Q: What are the target and the starting design?

A: The target is an N-acetyltransferase from Sphingobacterium, possibly just one domain of it: MEIVLTDTRNITADQILPLYEANAWSAAQKSDRLLKGLINSHSLITAWNGDILVGLGNAISDGHLVVYYPHLLVLPSYQGKGIGHLIMDKMQQIYKDFHMQMLTADGKAIDFYKKVGFERAGQTEPMWIYSGGDH

The binder is a nanobody, numbered sequentially along its chain: QVQLQESGGGLVQAGGSLRLSCAASGSDSPIYMSGWYRQAPGKQRELVAHSGVVSKPDYADSVKGRFTISRDNAKNTVYLQMNSLKPEDTAVYYCNALIPVTDTLWVLYWGQGTQVTVSS

Predicted structure:
């Protein structure tokens, strides 16, 4: 079976839930709200093995100056196969001329994002009000 | 039908060089991204080098400074220049490429592999 990427939004809550649960994201508790958020993204790239959603990434943007990447997930059994790189390369192609591409990453993901060209923002720090529980 | 074919493998003495090629046929679409992977006997397939359209190439730590990925978009061909080869580089080398099939669909294709053997 081969991996296929698409930017169509033909996804269902039943398809996304296993991906989020396998990655232990608390957003899986509200799959309808999660699905609506993903579908309303400025960009959504999904990766498939047949009917199985094996990864996704989304982007929020004004369409002109800045883009934020809230989610990049790959099923644990499919990690290490380059799927995260495929998704991020497609995203960086879409937004290559933007003034700023930004994200937040936990300690495990920082090395991955450095490899795809991100760096820590120097003395700039993200600020948030956070209501999740998956830290 | 899209096909990827690796070539350029073979037997080489330690310290030598090889250049692998991966030619895409059966599509007029450009390669969006590509990578080289290798699999030694009894081991898992591992990433060697990855090249995208806009991102800088990325390399496994074990090959940095010795291997270079490049491509010729006119020929739809990806290359891996391997210098200063070591016996631990012995493996079957596979290329992959992400190629658009439609405006909304991109498929990751894999080649069949080419053997590289580095003797001491």
């Amino acid at each position: 079976m081969e991996i296929v990427l698409t930017d169509t939004r033909n996804i269902t809550a039943d398809q996304i839930l296993p991906l989020y649960e396998a990655n232990a994201w608390s957003a899986a508790q509200k799959s309808d709200r999660l699905l609506k958020g993903l579908i309303n993204s400025h960009s959504l790239i999904t990766a498939w093995n047949g009917d199985i959603l094996v990864g996704l990434g989304n982007a929020i943007s004004d369409g002109h100056l800045v883009v934020y990447y809230p989610h990049l997930l790959v099923l644990p059994s499919y990690q290490g196969k380059g799927i995260g790189h495929l998704i991020m390369d497609k995203m960086q192609q879409i937004y290559k001329d933007f003034h700023m591409q930004m994200l937040t990453a936990d300690g495990k993901a920082i090395d991955f994002y450095k490899k795809v060209g991100f760096e820590r923002a120097g003395q700039t720090e993200p600020m948030w009000i956070y209501s999740g529980g998956d830290h | 039908q899209v096909q990827l074919q690796e070539s350029g493998g073979g037997l080489v003495q330690a310290g030598g060089s090889l250049r692998l090629s991966c030619a895409a046929s059966g599509s007029d679409s450009p390669i969006y991204m590509s990578g080289w992977y290798r699999q030694a006997p009894g081991k898992q397939r591992e990433l060697v080098a990855h090249s995208g359209v806009v991102s800088k190439p990325d390399y496994a730590d074990s090959v940095k400074g010795r291997f270079t990925i490049s491509r010729d978009n006119a020929k739809n061909t990806v290359y891996l220049q391997m210098n200063s080869l070591k016996p631990e580089d012995t493996a079957v080398y596979y290329c992959n490429a992400l190629i658009p099939v439609t405006d909304t669909l991109w498929v990751l294709y894999w080649g069949q592999g080419t053997q590289v053997t580095v003797s001491s």

Every structure and outcome here is a computed view of the interface, with no laboratory measurement behind it.

Q: How does the nanobody sit?

A: Its CDR3 runs along the target's N-terminal strand, with binder T104, W106 and L108 pairing their backbones with target D7, L5 and I3. CDR1 and CDR2 cover a neighbouring target helix, from H85 to K96, and binder D58 forms a salt bridge with target K115.

Q: What does D58E+L98D do to this design?

A: A large loss is predicted, and the variant cannot be placed reliably on the target. The swaps lengthen the CDR2 acid that pairs with target K115 and put a charge where CDR3's leucine meets target L86. Either or both could be responsible.

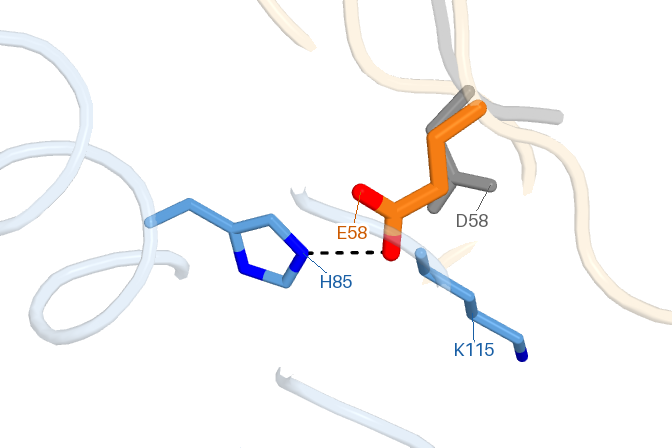
D58E is shown with target H85 and K115; in close-ups the old side chain is gray, the new one orange and target residues blue. These views use one predicted model apiece and draw its polar contacts as dashes; the discussion ignores those that don't recur across predictions.

Q: And V107P, in CDR3?

A: It is predicted to be damaging. Valine rests against target E2 and V4, whereas proline only grazes I3 and V4. Some new contacts form nearby, but binder T104 loses its backbone pairing with target D7. Proline's constrained backbone probably suits this extended stretch poorly.

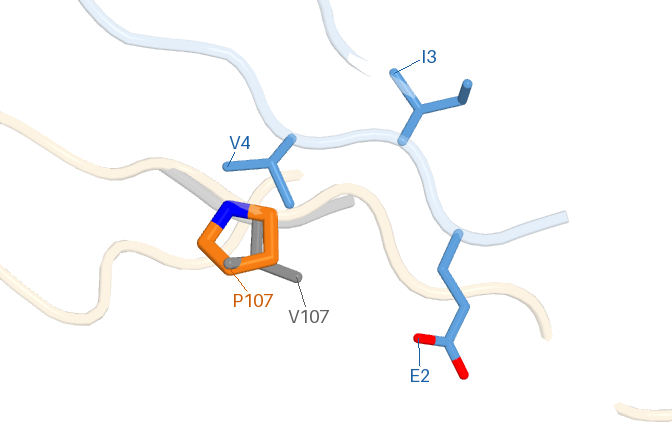
V107P is shown with target E2, I3 and V4.

Q: What about V107F at the same spot?

A: This is also a predicted loss. Phenylalanine keeps target V4 but gives up E2, and binder T104 again loses its pairing with D7. Valine's compact, branched side chain favors strand geometry, which may be why it outdoes both replacements.

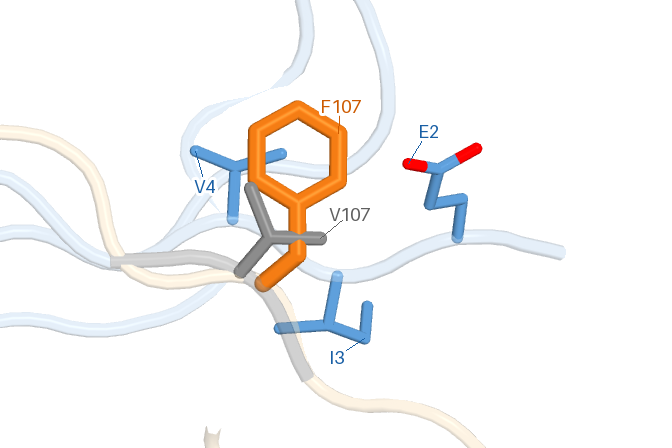
V107F is shown beside target E2, I3 and V4.

Q: How does L98D+L105M fare, with both swaps in CDR3?

A: The pair is predicted to be damaging. Binder D98 stays against target L86 and gains a salt bridge with K90, while M105 touches V4 as leucine does. The bridge may not repay the cost of holding a charge beside a hydrophobic side chain, though the swaps cannot be judged separately.

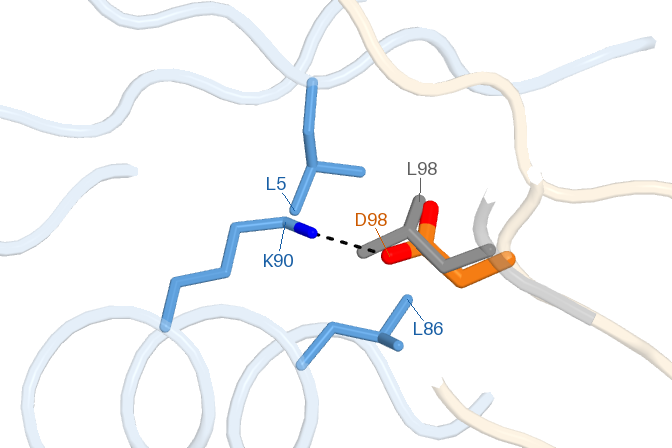
L98D is shown with target L5, L86 and K90.

Q: What happens with D58G?

A: The prediction is a loss. Aspartate lies against target K115 and pairs with its charge, but glycine hardly reaches it. With no other contact changing, the missing side chain is the likely cause.

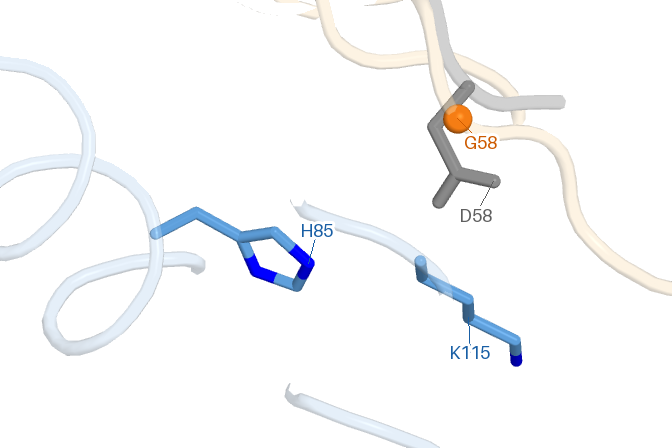
D58G is shown with target H85 and K115.

Q: And V53K+L105E, in CDR2 and CDR3?

A: This variant is predicted to be advantageous and becomes the best design so far, so both swaps carry forward. Binder K53 keeps its backbone hydrogen bond to target D89 and now reaches Q93, while E105 retains the contact with V4. Elsewhere, binder Y37 bonds to target G82's backbone, L98 meets L5, and Y109 meets E2. The broader interface may explain the gain, but neither swap can take sole credit.

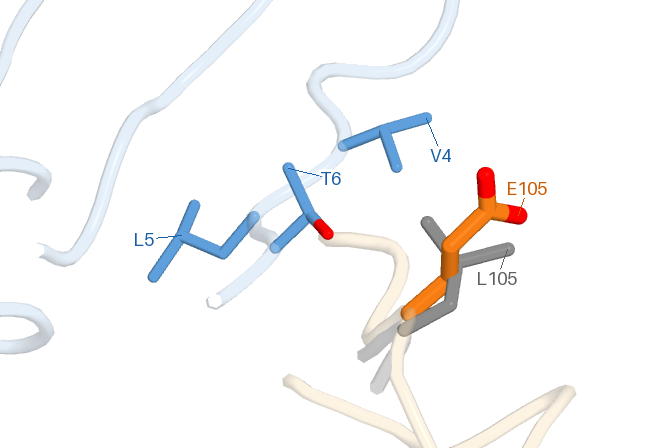
L105E is shown with target V4, L5 and T6.

Q: What does L98R do on that background?

A: It is predicted to be severely damaging, leaving no dependable binding arrangement. The binder's leucine nestles against target L5 and L86, between strand and helix. Arginine would bring bulk and positive charge to that hydrophobic patch, near target K90. Together with the aspartate variants, this suggests the position prefers a nonpolar side chain.

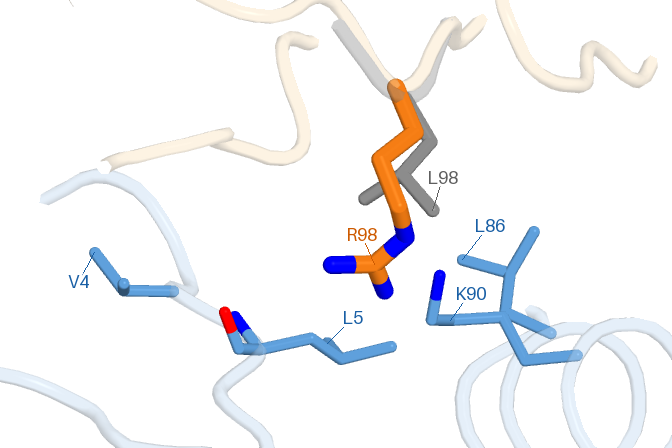
L98R, laid onto the earlier design's pose, is shown with target V4, L5, L86 and K90.

Q: How about K53S+S55Y, both in CDR2?

A: Together they give a predicted loss. Binder S53 adds hydrogen bonds to target D89 and Q93, but Y55 trades serine's hydrogen bond to D89 for packing against D89 and V116. Binder M33 also loses target K90, and W110 loses K81. The larger ring may shift the binder, although its effect is not isolated.

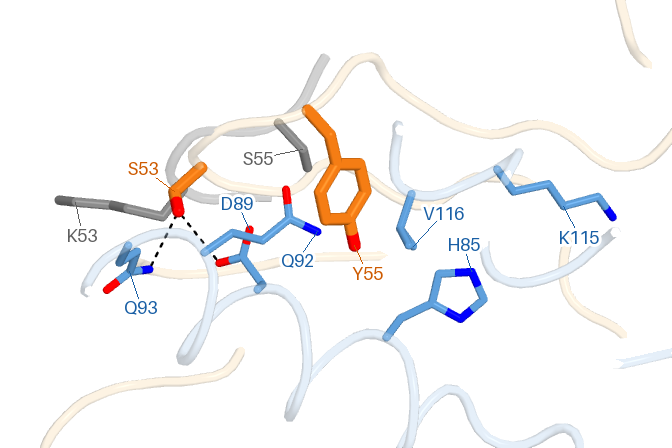
S55Y and K53S are shown with target H85, D89, Q92, Q93, K115 and V116.

Q: And Y32R+T104L?

A: The predicted loss is large, with no trustworthy placement of the binder. In CDR1, tyrosine hydrogen-bonds to target Q93, and arginine would put positive charge near K90. In CDR3, threonine touches target T8 and bonds through its backbone to T6 and D7, an arrangement leucine might disturb. Either swap could be the cause.

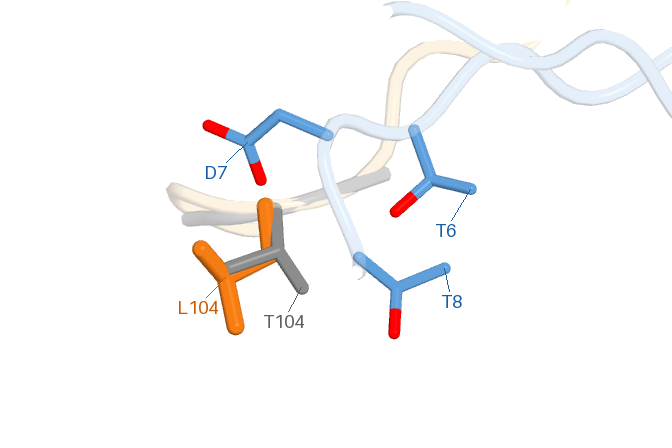
T104L is shown with target T6, D7 and T8.

Q: What comes of K53L+N96S?

A: This pair is predicted to be damaging. Binder L53 only brushes target D89 and Q93, losing lysine's backbone hydrogen bond. At the base of CDR3, asparagine's faint contact with target K81 disappears with serine, and binder L98 lets go of L5. A weaker hold on the helix is a plausible reason, though N96S may contribute.

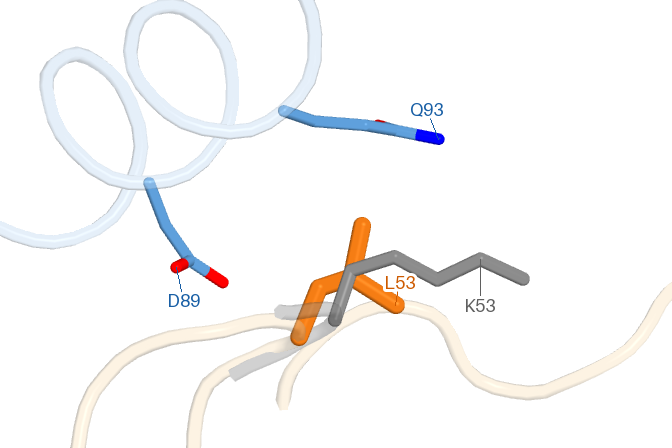
K53L is shown with target D89 and Q93.

Q: What about M33D, in CDR1?

A: It brings a predicted gain and is kept in the best design so far. Methionine touches target L86, D89 and K90. Aspartate keeps L86 and D89, drops K90, and sits close to D89's like charge, which would normally be unfavorable. The contacts do not explain this improvement.

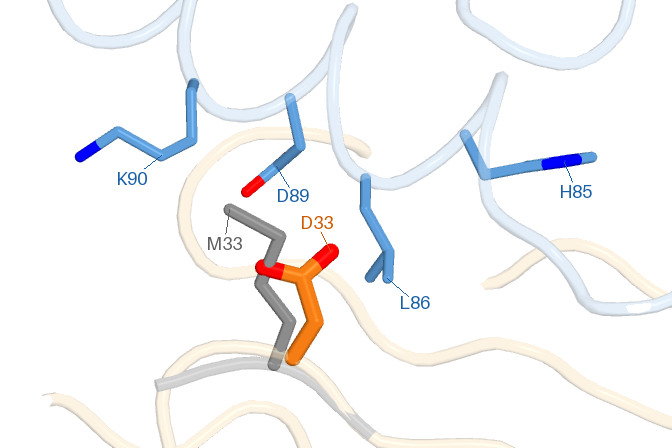
M33D is shown with target H85, L86, D89 and K90.

Q: And S29N, also in CDR1?

A: It is predicted to be tolerated, with essentially no change, and is not carried forward. Neither serine nor asparagine makes lasting contact with the target. Binder D58 loses a hydrogen bond it has by now formed with target H85, at no evident cost.

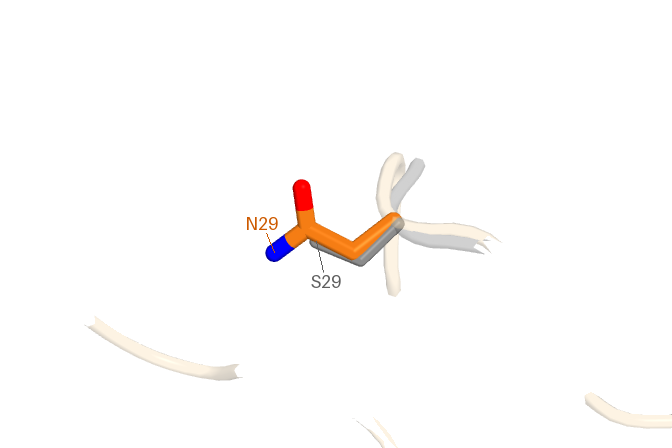
S29N is shown with no target residue close enough to be drawn.

Q: How does W106L fare in CDR3?

A: A large loss is predicted. Tryptophan spans target L5, T6, D7 and K90, linking strand and helix. Leucine keeps only the packing and backbone pairing with L5. Binder T104 also loses its pairing with D7 and its contact with T8, and framework R45 comes near the like-charged target K81. The broad ring appears to brace this end of the loop.

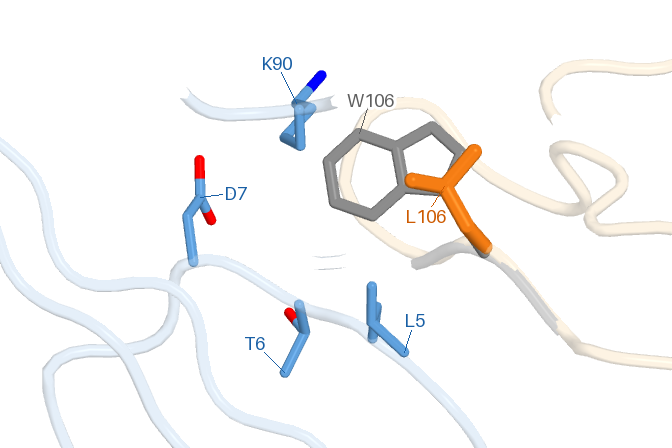
W106L is shown with target L5, T6, D7 and K90.

Q: What does Y32E do?

A: It is predicted to be advantageous and joins the best design so far. Tyrosine lies against target K90 and Q93 and hydrogen-bonds to Q93, while glutamate replaces these contacts with a salt bridge to K90. That charge pairing seems to outweigh them, even with binder V107 slipping off target V4.

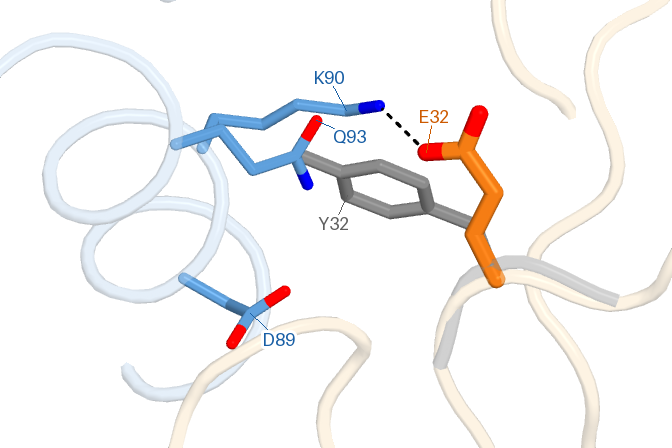
Y32E is shown with target D89, K90 and Q93.

Q: And V54Y, in CDR2?

A: The swap is predicted to be neutral, so valine stays. Tyrosine keeps the backbone bond to target D89 and the contacts with Q92 and Q93. It adds packing against D89 and a hydrogen bond to Q93, but loses K96, and binder K53 loses Q93. These exchanges seem to balance.

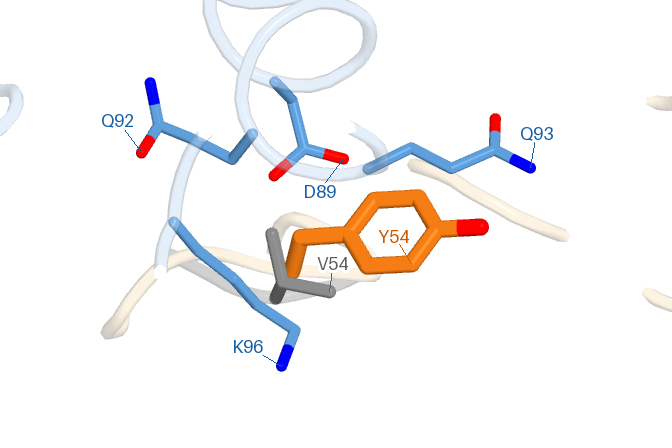
V54Y is shown with target D89, Q92, Q93 and K96.

Q: What about G52H, in the same loop?

A: It is predicted to be tolerated, without a gain, and glycine is retained. Glycine scarcely reaches target D89, whereas histidine leans against H85 and D89. However, binder V54 loses its backbone bond to D89, and D58 loses both H85 and K115. The added bulk seems to displace about as much as it contributes.

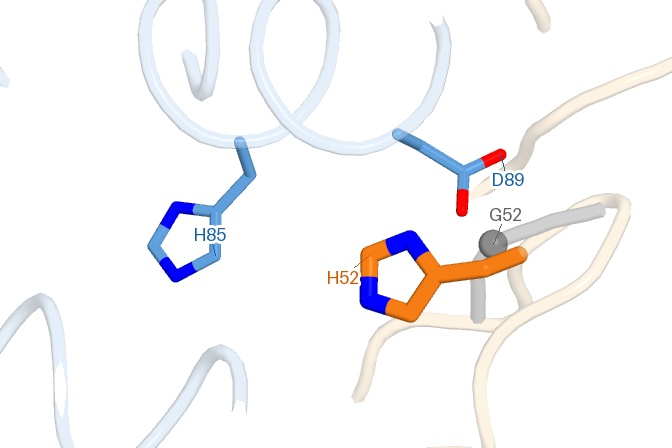
G52H is shown with target H85 and D89.

Q: Which design is best overall?

A: It carries Y32E+M33D+V53K+L105E and is predicted to be far better than the start, with a confidently modelled interface: QVQLQESGGGLVQAGGSLRLSCAASGSDSPIEDSGWYRQAPGKQRELVAHSGKVSKPDYADSVKGRFTISRDNAKNTVYLQMNSLKPEDTAVYYCNALIPVTDTEWVLYWGQGTQVTVSS

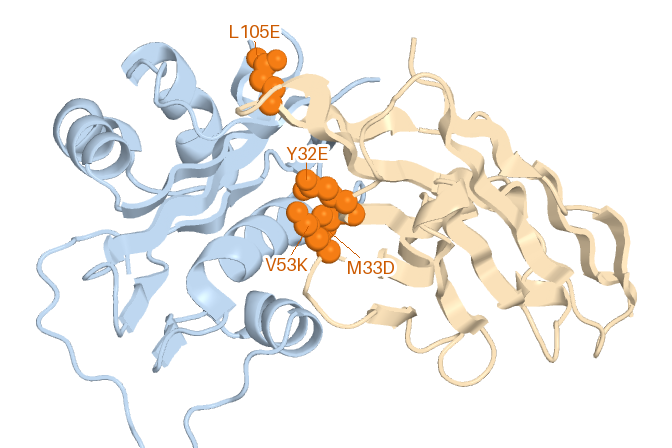
The whole final complex is shown with the target pale blue, the binder pale orange and side chains that differ from the start as orange spheres.

Q: What does this target want from a binder?

A: Along the target's strand, the predictions favor backbone pairing through binder T104, W106 and L108, with a broad aromatic at 106 and compact valine at 107. They favor nonpolar leucine at binder 98, against target L5 and L86.

On the helix, they favor an acid at binder 32 facing target K90, and hydrogen bonds from binder 53 to 55 onto target D89. Aspartate is preferred to glycine at binder 58, near target H85 and K115. Binder K53 and E105 are supported as a pair, and D33 is favored for reasons that remain unclear.

The predictions argue against charge at binder 98, shrinking 106 to leucine, and proline or phenylalanine at 107. Extra bulk at 52 or 54 is tolerated but brings no predicted benefit.